# Tuning a minibinder against a Rhodococcus thioesterase-domain protein

The target was an acyl-CoA thioesterase domain-containing protein from Rhodococcus, possibly just one domain of it. Its site comprised two exposed strand edges and the helices and loops around them. Everything said here about structures and outcomes comes from computation, not measurement.

Target sequence: MATPPEFDVWIRLLTDLDFTAQERAAVLLDALPPGLFATLTMPVAIPTIEFTAHFTPEHLTADPRTLSPWYRLRHGTAWATDTLCVDESELFDSTGRLAARARQLRRILS

Starting binder, 76 residues: SELIRLDPGNELELIDALARGEPVRVEVDARSQARLRAAFLSDPDAREKVRRLPDGTVTFRRSDDGSSITIIREPN

The two are predicted to dock like this:
């Protein structure tokens, strides 16, 4: 877990849609603000350029109704320049097993 | 632990709670966002989708075995 800037939270999706386990995980991986926001006093626009996620086999095939809706999400900025940053995320199910990882390239608009 | 229902208007609340060192539980209400993202993800046979939005183009790709996805946003 990167020291700063980072988020480490329990998280769940509130929805009445019939999501697959993969869809639920993908939405959660993209839910938090940029890791850099953990160190900022004011939000700036940091839109995503590219989001890539990899899922464990369980989250490709499992019936989400048999899974706890709560996940642990570790999310932070791995590196940044004046104009770009990369966030990395790990999503763990309620039992502590990895569900998915994501990497996200963002543009810093100043 | 503190419970936060995340939306664009309360991201600073989340940041403040984490700065206090408190355990945080986050709920995401993604009905509008979830419908858009579900439209990109809901076709299991699709390997690529392109969607034009007012402010740009979003491309979705899925690997052959389904184990990875990539979403790319290109502004106008």
């Amino acid at each position: 877990m990167a020291t700063p800037p980072e988020f480490d939270v329990w998280i769940r999706l509130l929805t009445d849609l019939d999501f697959t386990a993969q869809e639920r995980a993908a939405v959660l991986l993209d839910a938090l603000p940029p890791g850099l926001f953990a160190t900022l006093t004011m939000p700036v626009a940091i839109p995503t350029i590219e989001f890539t996620a990899h899922f464990t086999p369980e989250h490709l095939t499992a019936d989400p109704r048999t899974l706890s809706p709560w996940y642990r999400l570790r999310h932070g900025t791995a590196w940044a320049t004046d104009t770009l940053c990369v966030d990395e995320s790990e999503l763990f199910d309620s039992t502590g097993r990895l569900a998915a990882r994501a990497r996200q390239l963002r543009r810093i608009l100043s | 632990s503190e419970l936060i229902r995340l939306d664009p208007g309360n991201e600073l609340e989340l940041i403040d709670a984490l700065a206090r060192g408190e355990p945080v539980r986050v709920e995401v209400d993604a009905r509008s966002q979830a419908r858009l993202r579900a439209a990109f993800l809901s076709d299991p046979d699709a390997r690529e989708k392109v969607r034009r939005l007012p402010d740009g183009t979003v491309t979705f790709r899925r690997s052959d075995d389904g184990s990875s996805i990539t979403i790319i946003r290109e502004p106008n």

In the starting model, binder strand 2 paired with target Trp10, Arg12 and Leu14, while strand 5 and its preceding loop paired with target Ile49, Phe51, Ala53 and Phe55. Binder helix 1 covered the patch around target Phe7, and helix 2 lay near target Glu23 and Asp30. Each round modified the parent sequence, meaning the best design up to that point.

## Round 1: Glu27→Met/Gly66→Thr/Ile72→Thr

The Glu27→Met/Gly66→Thr/Ile72→Thr change was predicted to hurt binding. On strand 2, Met27 still packed against target Arg12 and Leu14, but could not replace glutamate's salt bridge to the arginine, a plausible cause of the decline. Loop residue Thr66 kept the backbone hydrogen bond to target Gln22, while Thr72 on strand 5 only grazed target Glu50. Binder Arg62 also lost its hydrogen bond to Gln22. The parent stayed.

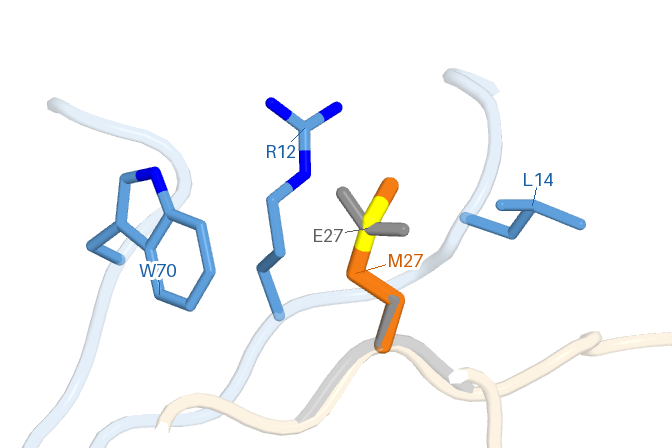
Glu27→Met beside target Arg12, Leu14 and Trp70, with the old side chain gray, the new one orange and target residues blue. Throughout, dashed lines are the polar contacts of just the one model drawn; the text follows the consensus of the predictions, so the two can differ.

## Round 2: Val26→Leu/Glu27→Arg

Val26→Leu/Glu27→Arg was expected to lower affinity sharply, and was dropped. The variant could not be placed reliably on the target. Val26 had packed against target Val9 and Ile11 in the middle of the strand pairing, where leucine may fit less well. Arg27 would also put a positive charge beside target Arg12, probably turning attraction into repulsion.

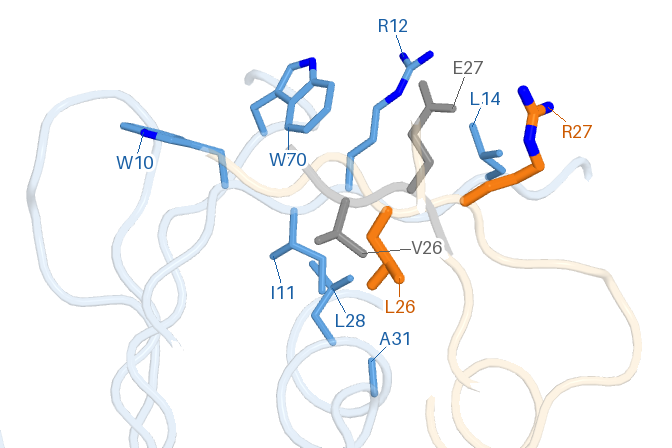
Val26→Leu/Glu27→Arg laid onto the parent's pose, near target Trp10, Ile11, Arg12 and Leu14.

## Round 3: Leu14→Tyr/Leu18→Trp/Val26→Tyr

Leu14→Tyr/Leu18→Trp/Val26→Tyr greatly destabilized the modelled complex, leaving no trustworthy pose. In the parent, which was retained, the two helix 1 leucines and Val26 together covered target Phe7, Val9, Ile11 and Pro33. Aromatic rings can suit such a hydrophobic surface, but three larger side chains at once probably overfilled the space.

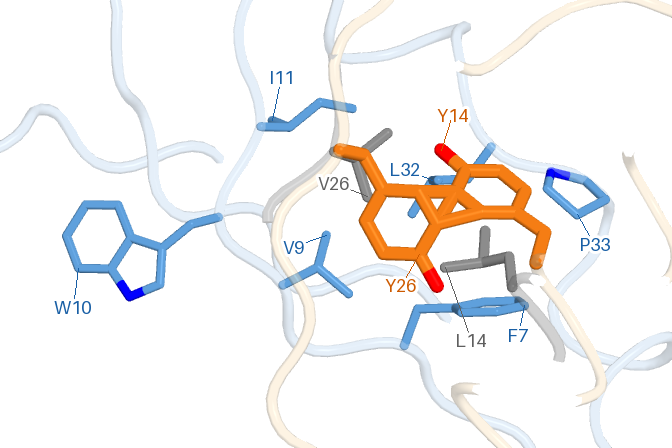
Val26→Tyr and Leu14→Tyr with target Phe7, Val9, Ile11 and Pro33.

## Round 4: Arg5→His/Ile69→Val/Thr70→Asp

The Arg5→His/Ile69→Val/Thr70→Asp change hurt predicted binding and was discarded. His5 on strand 1 still touched target Leu14. On strand 5, the shorter Val69 held its backbone bond to target Ala53 but no longer reached Phe51 or Phe55. Asp70 preserved the hydrogen bond to target Thr52, yet sat close to target Glu50, and repulsion between those acids may have contributed.

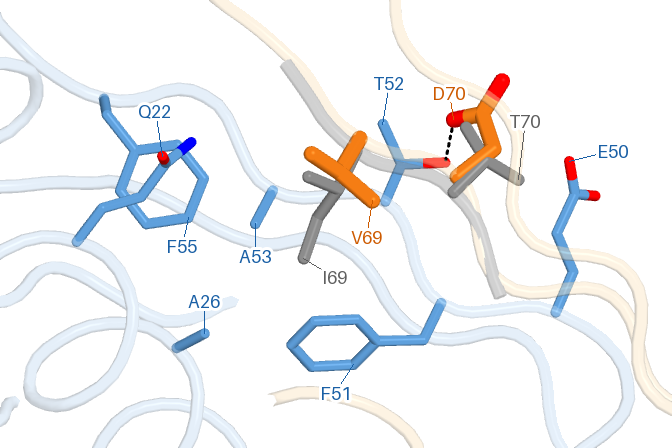
Ile69→Val/Thr70→Asp facing target Glu50, Phe51, Thr52, Ala53 and Phe55.

## Round 5: Leu41→Ile/Ile72→Leu/Arg73→Lys

Leu41→Ile/Ile72→Leu/Arg73→Lys was expected to leave affinity about intact, so the parent stayed. Ile41 on helix 2 gave up the contact with target Glu23, and Leu72 packed on target Ile49 instead of Glu50. Lys73 made the same backbone bond to Ile49 as arginine had. These positions seemed to tolerate conservative swaps.

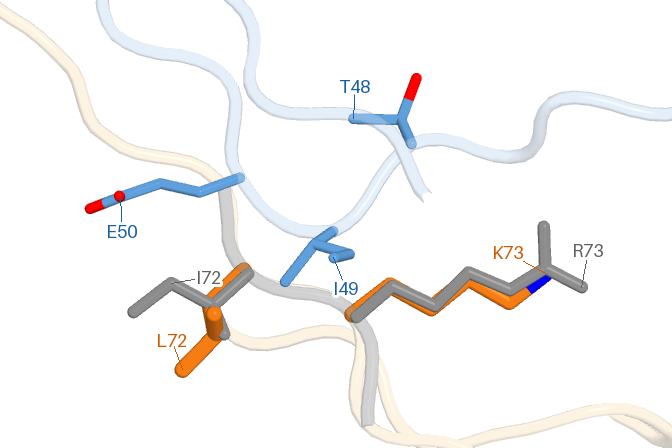
Arg73→Lys and Ile72→Leu alongside target Thr48, Ile49 and Glu50.

## Round 6: Glu11→Tyr/Arg25→Lys/Ile71→Val

Glu11→Tyr/Arg25→Lys/Ile71→Val left the computed stability of the complex essentially unchanged, and was not adopted. Tyr11 on helix 1 kept the contact with target Pro33 and reached Phe37 as well. Lys25 lay against target Trp70 as arginine had, and Val71 retained both its packing and its backbone bond with target Phe51. Each replacement could evidently do its predecessor's job.

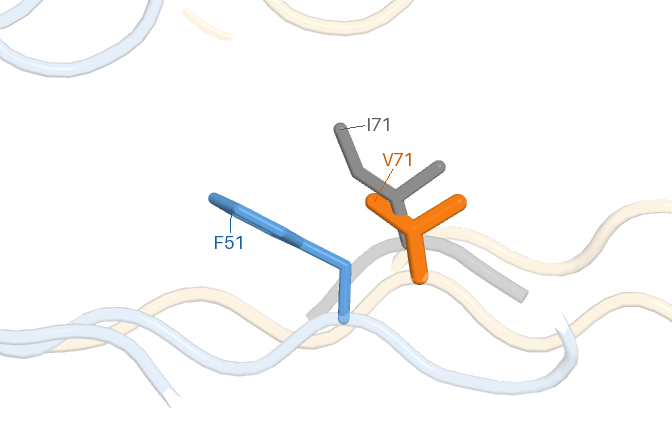
Ile71→Val next to target Phe51.

## Round 7: Asp29→Tyr/Ala38→His/Ser67→Tyr

The Asp29→Tyr/Ala38→His/Ser67→Tyr change was predicted to help binding, and became the parent sequence. Loop residue Tyr29 packed on target Leu14, which aspartate had hardly reached. On helix 2, where alanine had made no lasting contact, His38 met target Phe19 and hydrogen-bonded to Glu23. Tyr67 kept the backbone bond to target Phe55 and added packing on Thr56, Pro57 and Leu60. All three covered underused surface, so the gain could have come from any of them.

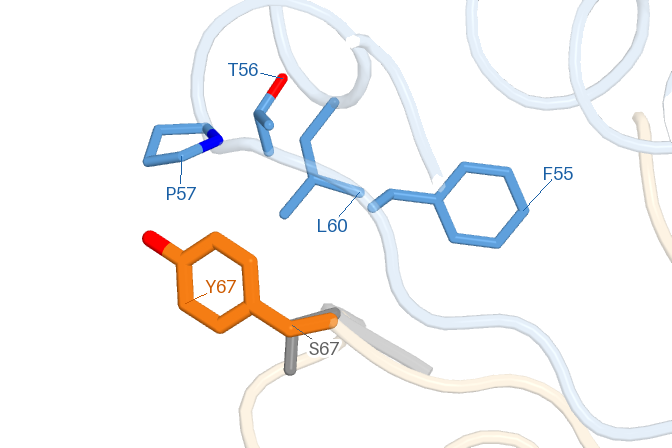
Ser67→Tyr with target Phe55, Thr56, Pro57 and Leu60.

## Round 8: Leu14→Trp/Tyr29→Leu/Tyr67→Gln

Leu14→Trp/Tyr29→Leu/Tyr67→Gln was expected to lower affinity, and was set aside. Binder Trp14 lost leucine's contact with target Phe7, while Leu29 scarcely reached target Leu14. Gln67 kept the backbone bond and touched target Leu60, but not Thr56 or Pro57. Other helix 1 contacts rearranged too, suggesting that tryptophan did not fit where leucine had.

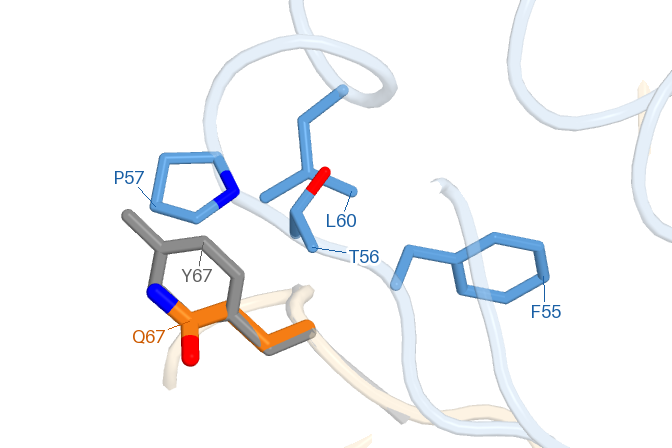
Tyr67→Gln with target Phe55, Thr56, Pro57 and Leu60.

## Round 9: Glu11→Gln/Leu12→Met

Glu11→Gln/Leu12→Met severely destabilized the predicted complex, with no dependable pose, and the parent stayed. The contacts offered little explanation. Glu11 had only packed on target Pro33, and losing its charge had been tolerated in round 6. Leu12 had no consistent target contact, so an effect on helix 1 itself was possible but unproven.

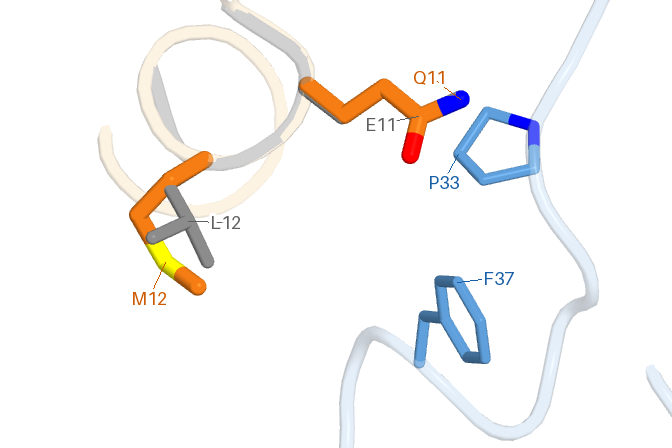
Glu11→Gln/Leu12→Met near target Pro33 and Phe37.

## Round 10: Arg37→Leu/His38→Leu

The Arg37→Leu/His38→Leu change helped modelled binding and was carried forward. Leu37 gave up a salt bridge to target Asp30 and only brushed Ala26. Leu38 lost histidine's hydrogen bond to target Glu23, but still packed against Phe19 and Glu23 and now reached Val27. Elsewhere, binder Ser68 gained a hydrogen bond to target His54, while those to target Gln22 disappeared. A better hydrophobic fit on helix 2 may have outweighed the polar losses, since exposed polar contacts must compete with water.

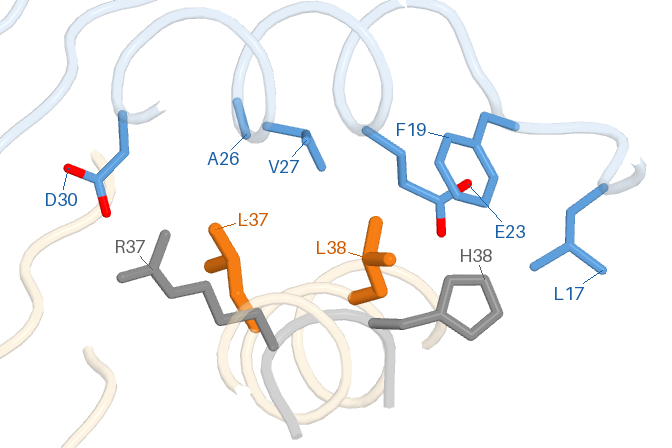
His38→Leu and Arg37→Leu facing target Phe19, Glu23, Ala26, Val27 and Asp30.

## Round 11: Leu12→Met/Glu27→Leu/Ile71→Thr

Leu12→Met/Glu27→Leu/Ile71→Thr was expected to cut affinity drastically, and was dropped. No credible pose emerged. Leu27 could not form the salt bridge with target Arg12, and Thr71 offered less hydrophobic surface to target Phe51. Met12 had also been present in round 9, however, so the lost charge was not the only suspect.

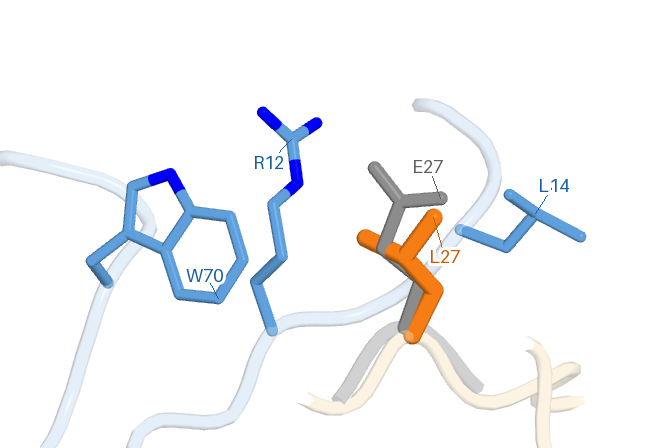
Glu27→Leu beside target Arg12, Leu14 and Trp70.

## Round 12: Val28→Pro/Leu38→Glu/Leu41→His

Val28→Pro/Leu38→Glu/Leu41→His strongly destabilized the computed complex and was rejected. Val28 had packed on target Ile11, Leu13 and Ala31 and made backbone bonds to Arg12 and Leu14. Proline lacks the amide hydrogen used in strand pairing, and in a shifted pose it lay against target Leu17 and Phe19 instead. Glu38 made little contact, perhaps because an acid suited neither target Phe19 nor Glu23. New hydrogen bonds from His41 to target Asp18 and Glu23 did not compensate.

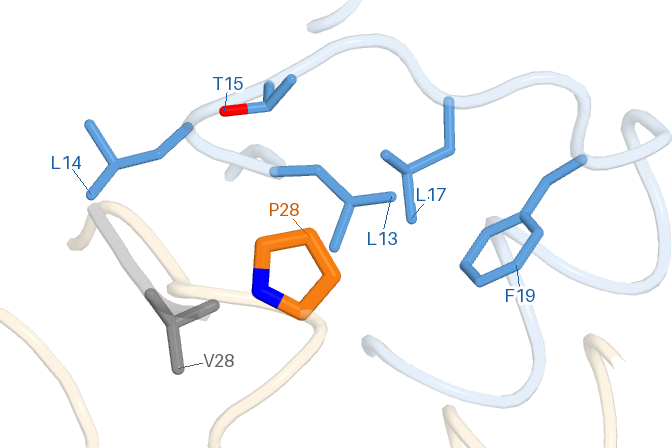
Val28→Pro with the old binder laid onto the new pose, near target Leu13, Leu14, Leu17 and Phe19.

## Round 13: Arg62→Glu/Tyr67→Phe/Arg73→Gly

The Arg62→Glu/Tyr67→Phe/Arg73→Gly change was predicted to hurt binding badly, so the parent stayed. Glu62 on strand 4 lost an already faint contact with target Gln22. Phe67 packed on target Gln22 and Phe55 instead of Pro57 and Leu60, and its backbone bond to Phe55 was gone. Gly73 still bonded to target Ile49, but glycine favors strands poorly. With binder Ser68 and Ile69 also losing contacts, the strand 5 pairing had probably loosened.

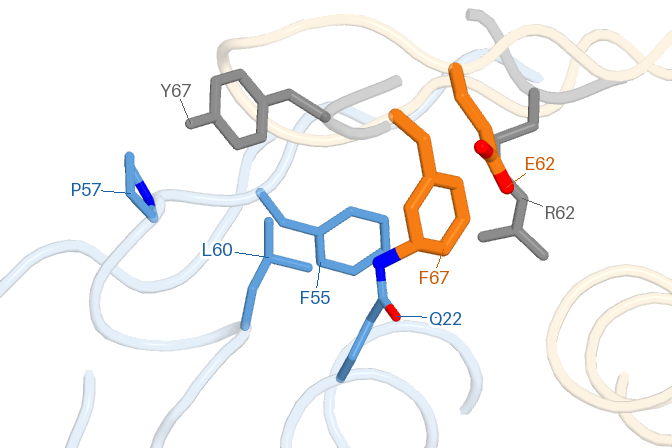
Tyr67→Phe and Arg62→Glu with target Gln22, Phe55, Pro57 and Leu60.

## Round 14: Glu27→Trp/Val28→Trp/Ile72→His

Glu27→Trp/Val28→Trp/Ile72→His was expected to lower affinity steeply, and was discarded. Its position on the target could not be established. Trp27 removed the charge partner of target Arg12, and Trp28 was probably too large for valine's place against target Ile11 and Leu13. His72 replaced a residue with only marginal contacts, making it a less likely cause.

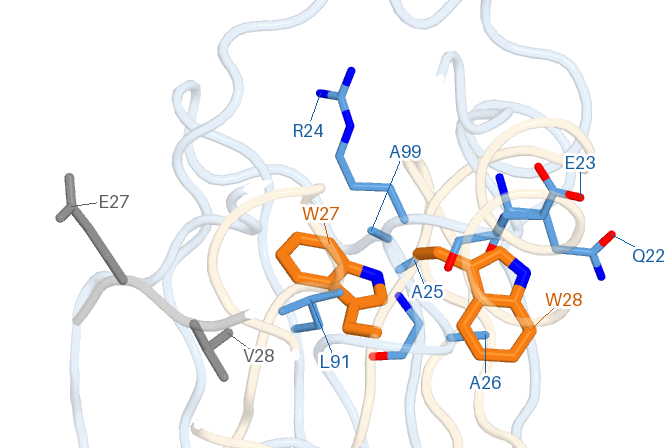
Val28→Trp and Glu27→Trp laid onto the parent's pose, with target Gln22 to Ala26, Leu91, Ala99 and Ala100 drawn.

## Round 15: Ile15→Tyr/Arg25→Phe/Leu38→Gly

Ile15→Tyr/Arg25→Phe/Leu38→Gly destabilized the modelled complex and was not kept. Tyr15 added target Pro33 to its contacts with Phe7, Phe37 and Ala38, and Phe25 touched target Trp10 as well as Trp70. Gly38, though, lost the packing on target Phe19 and Val27, and binder Leu18 came off target Val9. Removing a well-placed leucine, and putting flexible glycine in a helix, probably cost more than the rings supplied.

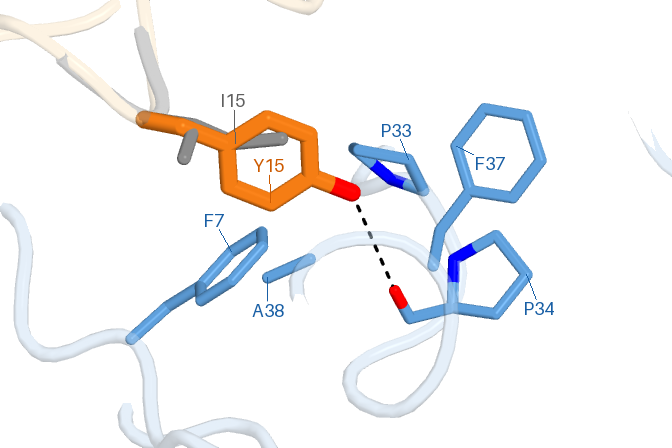
Ile15→Tyr among target Phe7, Pro33, Pro34, Phe37 and Ala38.

## Round 16: Tyr67→Thr/Ile72→Asp/Arg73→Lys

The Tyr67→Thr/Ile72→Asp/Arg73→Lys change was predicted to help binding, and became the parent sequence. Thr67 let go of target Pro57 but kept the Leu60 contact and the backbone bond to Phe55. Asp72, like isoleucine before it, had little contact with the target. Lys73 held its backbone bond to target Ile49 and added packing on Thr48, while binder Ala30 settled against target Phe19. Several other contacts were lost, so the interface did not clearly explain the gain.

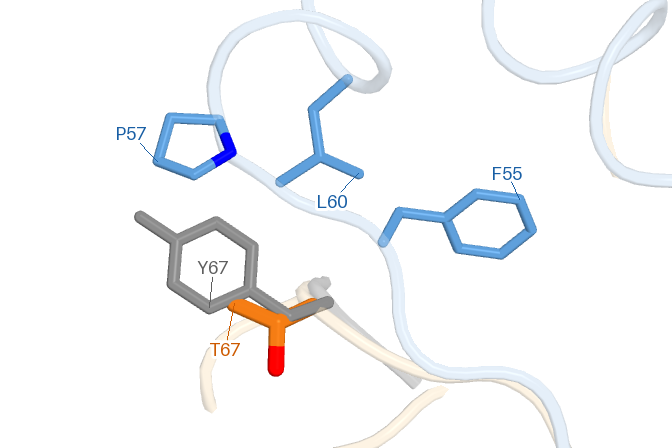
Tyr67→Thr with target Phe55, Pro57 and Leu60.

## Round 17: Ile71→Thr/Lys73→Arg

Ile71→Thr/Lys73→Arg was expected to leave affinity roughly where it was, and the parent stayed. Thr71 lost its packing on target Phe51 but kept the backbone bond, Arg73 reproduced lysine's contacts, and binder Arg31 gained a salt bridge to target Asp30. This suggested that Thr71 was not the main problem in round 11, nor Lys73 the main benefit in round 16.

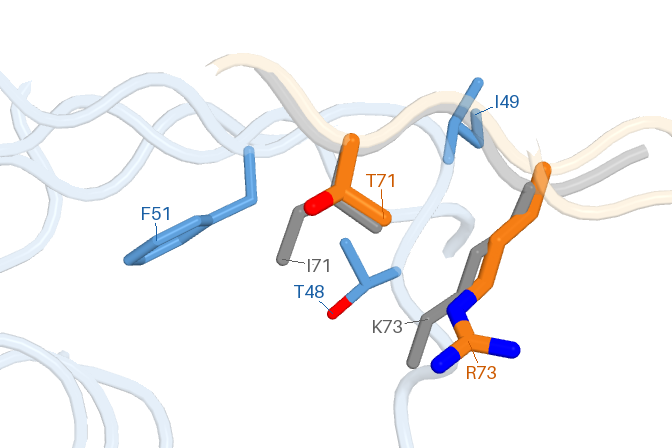
Ile71→Thr/Lys73→Arg alongside target Thr48, Ile49 and Phe51.

## What the target wants from a binder

The best design came from round 16. It differed from the start by Asp29→Tyr/Arg37→Leu/Ala38→Leu/Ser67→Thr/Ile72→Asp/Arg73→Lys and was predicted to bind far better, with a confidently modelled interface.

Final binder: SELIRLDPGNELELIDALARGEPVRVEVYARSQARLLLAFLSDPDAREKVRRLPDGTVTFRRSDDGTSITIDKEPN

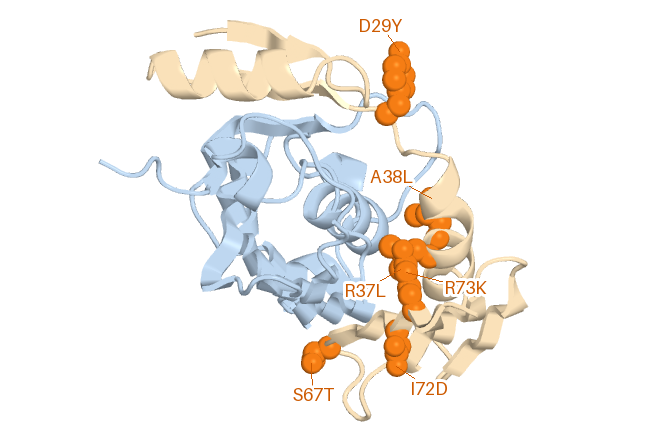
The whole final complex, with the target pale blue, the binder pale orange and side chains that differ from the start as orange spheres.

The predictions favored a binder that paired with both target strand edges. Strand 2 was the demanding side, preferring compact valines at 26 and 28 against target Val9, Ile11 and Leu13, and Glu27 opposite target Arg12. Every variant altering those positions fared worse, though always alongside other substitutions. Strand 5 tolerated more variety at 71 to 73, and position 67 did well with threonine or tyrosine, both bonding to the backbone of target Phe55 and touching Leu60.

Around those strands, the models favored aliphatic side chains at binder positions 14, 15 and 18 over target Phe7, tyrosine at 29 against target Leu14, and leucine at 38 against target Phe19 and Val27. The salt bridge to target Asp30 appeared dispensable. The predictions argued against aromatic bulk at binder positions 14, 18, 26 and 28, proline in the paired strand, glycine or glutamate at 38, methionine at 12, and like charges at 27 or 70 facing target Arg12 or Glu50.